User: A lone serine sits among the leucines of a helix on this target, a signal-transduction protein from Metallosphaera. What does a nanobody need to bind there?

Target sequence: MKLINNLKVSKVLITGPDTKVSDLLKTMTENSISIAIVSDGKVLGTVSKERLEKIERPEEPVSQFINENVITVTGDEDSLYLLSLLLKNKLDCLVLTKRNKILGALTLSDLLYSIQKRAELS

Starting nanobody: QVQLQESGGGLVQAGGSLRLSCKASGISLSSLVMTWYRQAPGKERELVALILPNGETATVDSVKGRFTISRDNVQNTVYLEMNNLKPEDTAVYYCNAMDFPTKRHYWGQGTQVTVSS

Computed backbone of the complex, before any changes:
Amino acid sequence: MKLINNLKVSKVLITGPDTKVSDLLKTMTENSISIAIVSDGKVLGTVSKERLEKIERPEEPVSQFINENVITVTGDEDSLYLLSLLLKNKLDCLVLTKRNKILGALTLSDLLYSIQKRAELS
Amino acid sequence: QVQLQESGGGLVQAGGSLRLSCKASGISLSSLVMTWYRQAPGKERELVALILPNGETATVDSVKGRFTISRDNVQNTVYLEMNNLKPEDTAVYYCNAMDFPTKRHYWGQGTQVTVSS
């Protein structure tokens, strides 16, 4: 489990837009990674392993199946604000960045875990 | 004085349903983050579901599709609708309120839910 600023953070896989769904899914499974970020020098979008598993044409490039609505956050934000942002925008994750470097992703599970831990300090 | 009172727990057979209630007094629910937690014997307390002031909700994967959190601002009450109950849902269920600006938490006393197989 990885923590940054007391937030649970998911490791990400960064891949190119022409990567086949089947190849990406294999790599994510082998490395226990649930979120991929698709980039060609700039971030194009994100996709979850869960969504990739439901694609019926695994030979196609991943760029056809990404969510292009990428929201980046710094980790300094309040976890409830981050949860609201994720839910409002119907995202699988928020992308955690610092100084233009991708540090990981914040999934629903990550945010709920972080909220649970803060409640124990009440 | 802020007080939370849970009710609606009890004994139910697997596959059954219960609705838990959490009535708040001393503060309006409209500005609070309301959360249901549960604690089974010998386990850590875990988050089950929450509802934000703006009405957005979230649930953990283990209860997704089976449990629904809702809020009635007129009755100042939060609910947890639990369907298709399983023995592993057996726990004491706690209502938690968080005052968003201050981050202060308030806890209820809990209500027992027991699901028999």

Model: We can explore that through mutants, each compared with the running best, initially the starting nanobody. The structures and binding effects are all computed from modelled interfaces, and none is measured. Numbering is sequential along each chain, with no antibody scheme.

User: Binder V33, in CDR1, touches target L80. Would V33I bind more weakly or more strongly?

Model: More weakly, the prediction says, and it has no reliable pose. Isoleucine adds just one carbon, so space beside L80 may be tight.

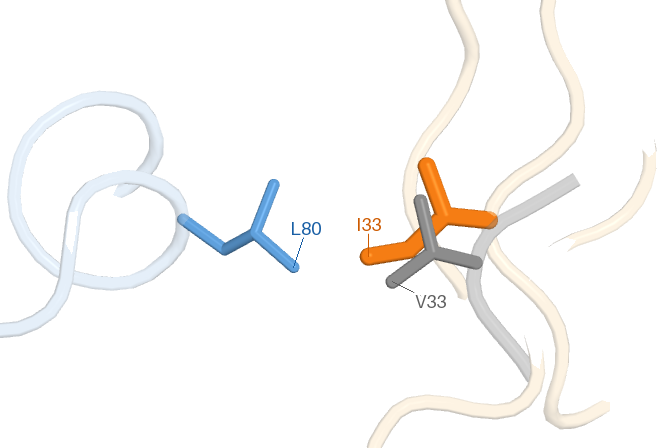
V33I beside target L80, with the old side chain gray, the new one orange and target residues blue. Only one of the repeated predictions is pictured each time, with dashes for its possible hydrogen bonds; the discussion ignores those that don't recur across predictions.

User: Binder L50, in CDR2, contacts target L83 and I115. Does L50F, paired with V33P at the L80 contact, weaken the interaction?

Model: Yes, sharply in the prediction, with no dependable placement. Proline could distort the backbone and phenylalanine could crowd the helices, but their effects can't be separated.

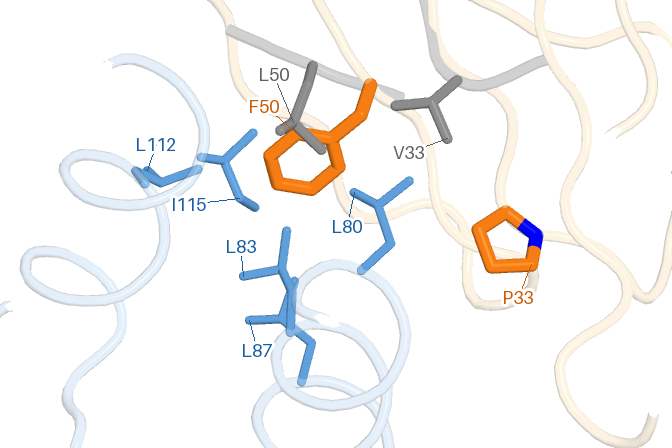
V33P and L50F near target L80, L83 and I115.

User: Binder E56, in CDR2, lies against target L87. What would you expect from E56L?

Model: Expect much stronger binding, by the prediction. L56 keeps L87 and adds target K88. Leucine probably suits L87 better than a carboxylate does, and it can also rest against the hydrocarbon part of a lysine. This becomes the running best.

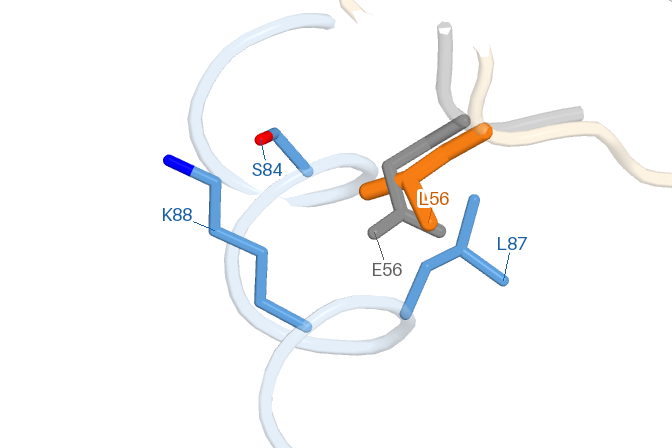
E56L beside target L87 and K88.

User: Binder P101, in CDR3, has no steady target contact. Which binds more tightly, P101R or the running best?

Model: The running best, by a wide predicted margin. The mutant has no trustworthy pose, so contacts can't explain it. Proline's rigidity may help shape the loop.

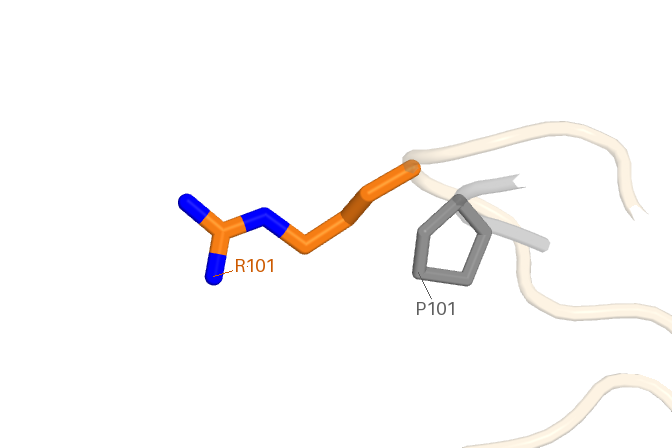
P101R, with no target residue close enough to draw.

User: Binder L50 now rests on target L83. Should L50D be avoided?

Model: Yes, predicted binding drops steeply and the placement becomes uncertain. Burying a charge among hydrophobic side chains is probably costly.

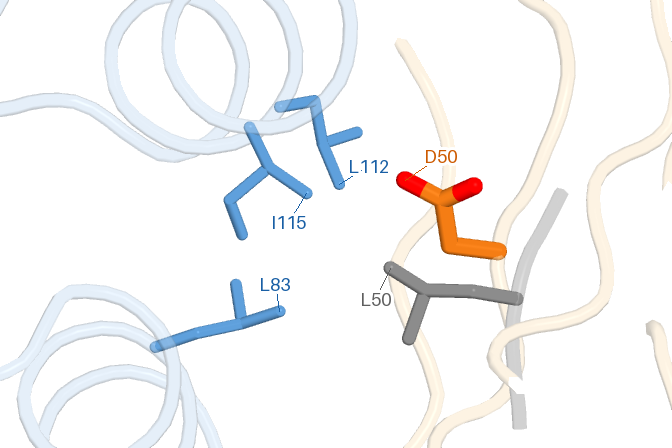
L50D near target L83, L112 and I115.

User: Take L50F with L56F, where the binder's leucines touch target L83 and the L87–K88 pair, respectively. Weaker or stronger?

Model: Far weaker, as modelled, with no convincing pose. Both rings are hydrophobic, so size or shape may be the problem, though neither mutation can be blamed individually.

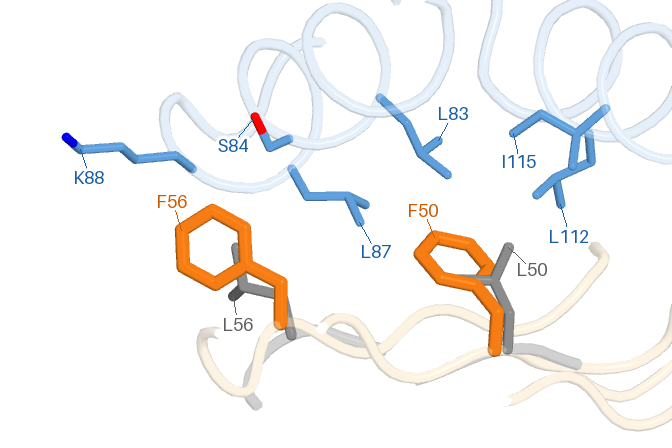
L50F and L56F near target L83, L87 and K88.

User: Does L56R, at that same contact with target L87 and K88, weaken the interaction?

Model: Yes, it is predicted to weaken greatly, and the pose is unreliable. Arginine brings positive charge near K88 and likely covers L87 poorly. Leucine outperforms both charged residues here.

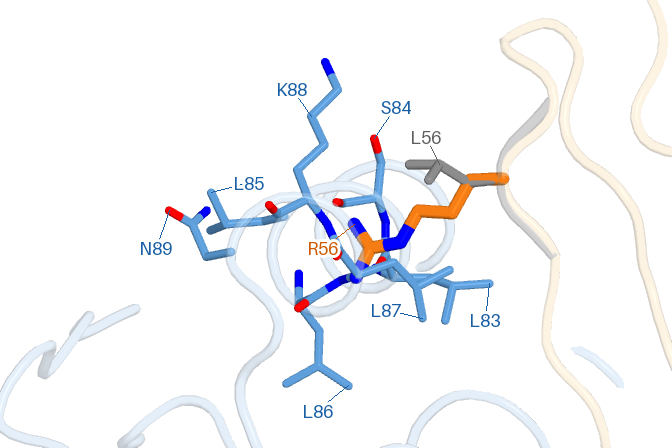
L56R laid onto the earlier design's pose, near target S84, L87 and K88.

User: What would you expect from L50Q, replacing the leucine against target L83?

Model: Expect much weaker binding; the model finds no settled placement. Glutamine is neutral and near leucine's size, which suggests that polarity itself is unwelcome here.

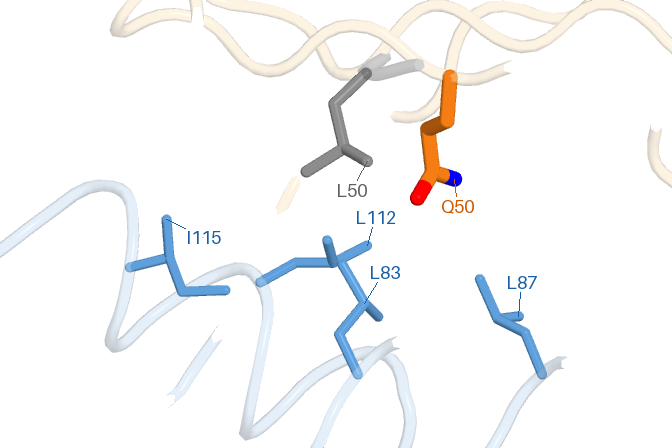
L50Q near target L83, L87, L112 and I115.

User: Binder H105, in CDR3, touches target A119 and S122. Which binds more tightly, H105N or the running best?

Model: H105N, according to the prediction. N105 hydrogen-bonds to S122, the target's last residue, where a small amide may fit better than a ring. Binder A58 also gains target L87, while binder M98 loses L80 and gains A119, so the benefit may be spread out. H105N is carried forward.

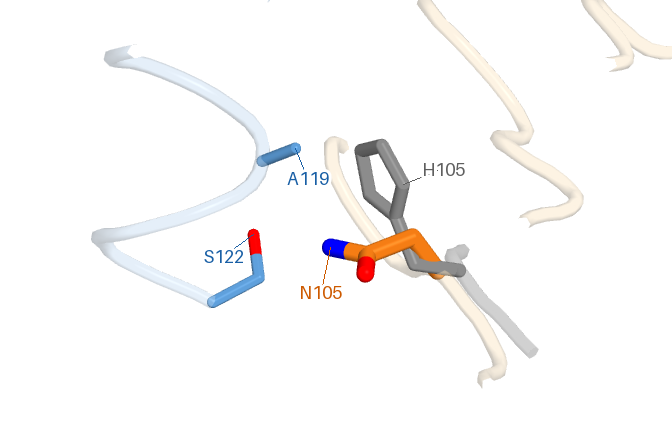
H105N beside target A119 and S122.

User: Binder V33 touches target L80, and M98, in CDR3, touches R118 and A119. Should V33T with M98F be avoided?

Model: No, the pair boosts predicted binding and joins the running best. T33 keeps L80, while F98 spans L80 and R118. Elsewhere, binder L47 gains target I115, A58 loses L87 and F100 loses L80. Threonine preserves valine's size and the ring may bridge the two helices, but neither mutation earns the credit alone.

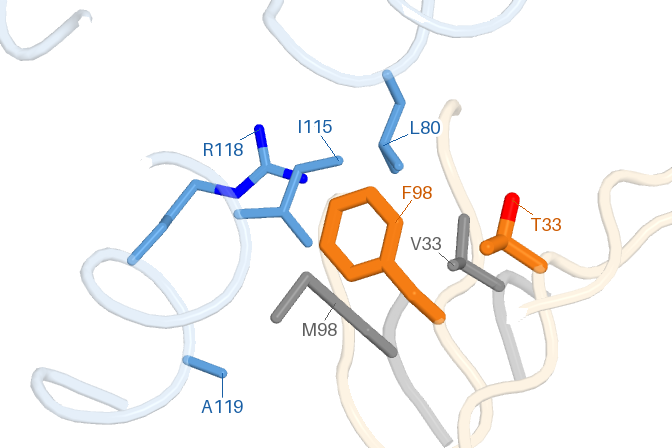
V33T and M98F near target L80, R118 and A119.

User: Binder K103, in CDR3, began with a salt bridge to target D78 but now has no steady contact. Would K103Y bind more weakly or more strongly?

Model: Much more weakly, the model predicts. Y103 touches target M1, R118 and S122 and hydrogen-bonds to R118, but the pose shifts. The binder picks up contacts with L108 and L87, while its T33 loses L80 and its framework Y37 loses Q116. The tyrosine's new contacts may come at the expense of the overall fit.

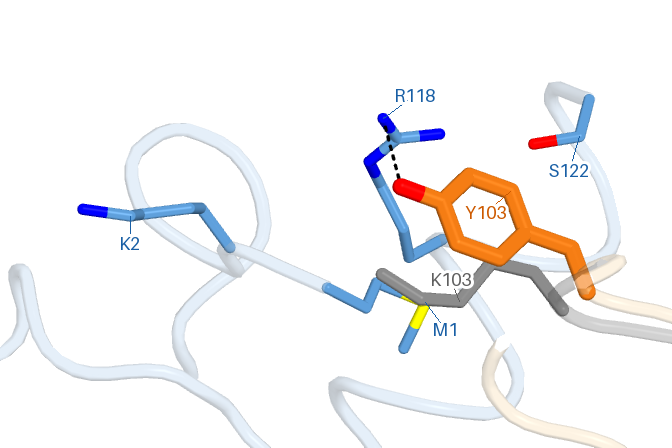
K103Y near target M1, R118 and S122, with the old binder laid onto the new pose.

User: Neither binder L32, in CDR1, nor R104, in CDR3, steadily touches the target. Does L32N with R104V weaken the interaction?

Model: No, the predicted interaction is essentially unaffected. Both positions stay out of contact, which probably explains it, though binder N105 rests against target S122. The pair isn't kept.

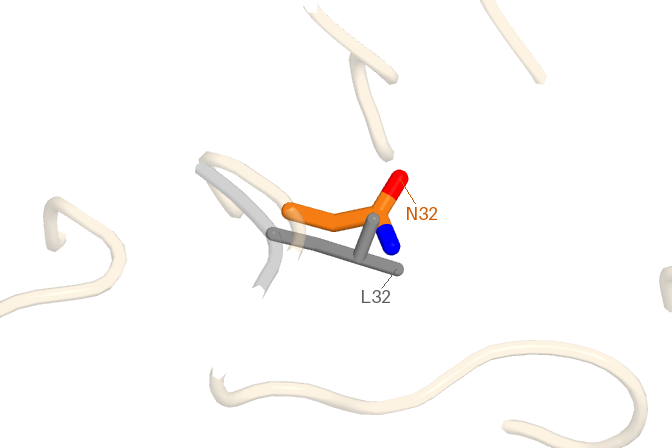
L32N, with no target residue close enough to draw.

User: Binder L29, in CDR1, also lacks a steady contact. What would you expect from L29V?

Model: Expect roughly unchanged binding in the model. V29 makes no lasting contact either, so the target probably feels little difference. The running best keeps L29.

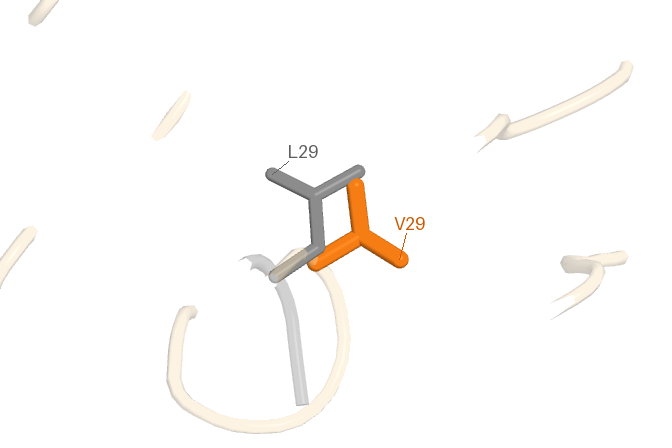
L29V, with no target residue close enough to draw.

User: Binder F100, in CDR3, now lies against target D78. Which binds more tightly, F100Y or the running best?

Model: Neither; they look equivalent in the prediction. Y100 keeps the D78 contact, but its hydroxyl gains no hydrogen bond to the target, so the ring presumably does the same job. F100 stays.

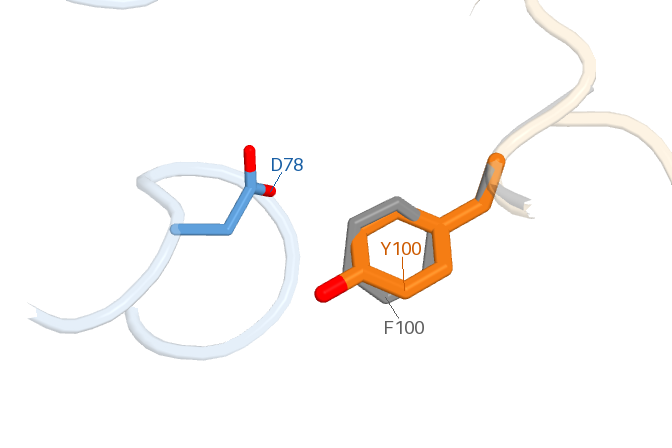
F100Y beside target D78.

User: Binder A58, in CDR2, touches target L112. Should A58V be avoided?

Model: Yes, predicted binding falls a long way. V58 reaches target L83, L87 and L108 as well as L112, and binder N105 rests on S122, but binder L47 loses I115. The branched side chain may act as a wedge, keeping its neighbours from settling.

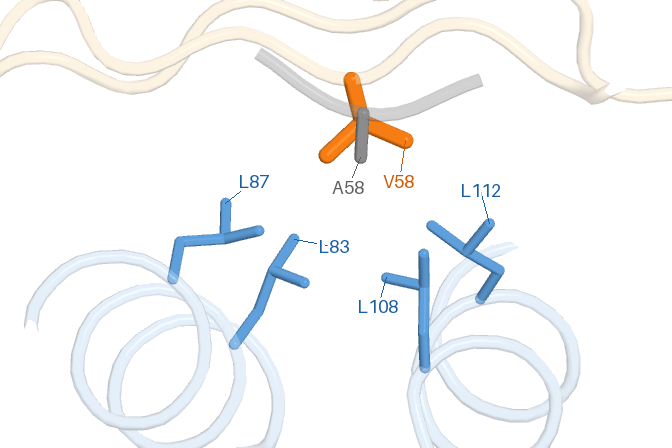
A58V among target L83, L87, L108 and L112.

User: Would P101R with K103Y, at two CDR3 positions without steady contacts, bind more weakly or more strongly?

Model: Far more weakly, as computed, with no credible pose. Each mutation was also unfavourable alone, and combining them offers no rescue.

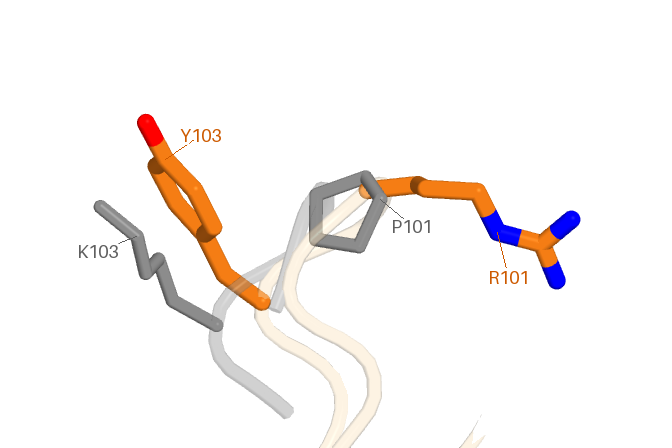
P101R and K103Y laid onto the earlier design's pose, with no target residue close enough to draw.

User: Binder L52, in CDR2, sits against the target serine, S84. Does L52S weaken the interaction?

Model: Yes, the predicted loss is large and the placement doubtful. Although S84 is polar, it lies among leucines, and shrinking L52 probably leaves that surface uncovered.

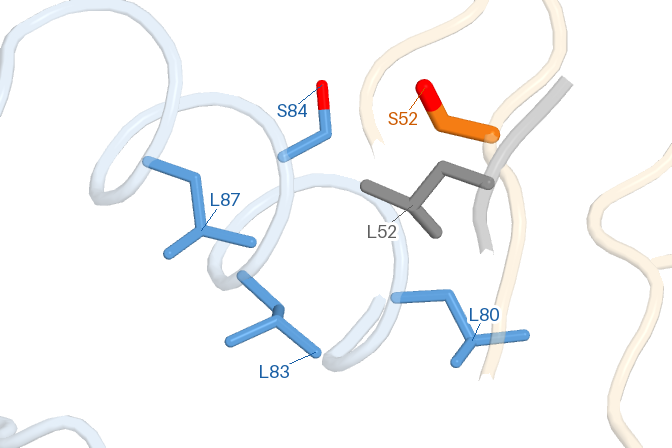
L52S near target L80, L83, S84 and L87.

User: Which design comes out best overall?

Model: The one carrying V33T, E56L, M98F and H105N. It has a confidently modelled interface and is predicted to bind far better than the start.

Final nanobody: QVQLQESGGGLVQAGGSLRLSCKASGISLSSLTMTWYRQAPGKERELVALILPNGLTATVDSVKGRFTISRDNVQNTVYLEMNNLKPEDTAVYYCNAFDFPTKRNYWGQGTQVTVSS

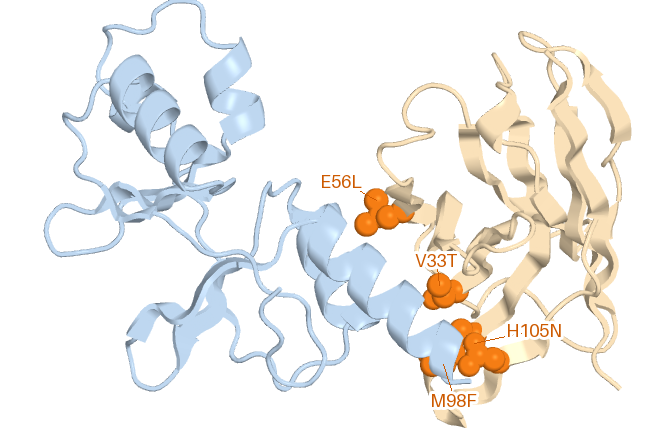
The final complex, with the target pale blue, the binder pale orange and side chains that differ from the start as orange spheres.

User: So what does this target want from a binder?

Model: The predictions favor a closely fitted, mostly hydrophobic surface across its helices. In the binder's CDR2, that means leucine at 50 against target L83 and L112, at 52 against S84, and at 56 against L87 and K88, with a small alanine at 58 beside L112.

Around target L80 and R118, they favor a compact residue at binder position 33 together with phenylalanine at 98. Asparagine is preferred to histidine at 105, and either phenylalanine or tyrosine serves at 100, beside target D78. Binder N54 hydrogen-bonds to S84, and framework Y37 and L47 cover the stretch from I115 to A119, though no mutant tests those three.

The predictions argue against polar residues at binder position 50, charges at 56, paired phenylalanines at those two, extra bulk at 33 or 58, and serine at 52. They also favor keeping P101 and K103, even without steady contacts. On this target, a side chain that touches more residues can still lower predicted binding.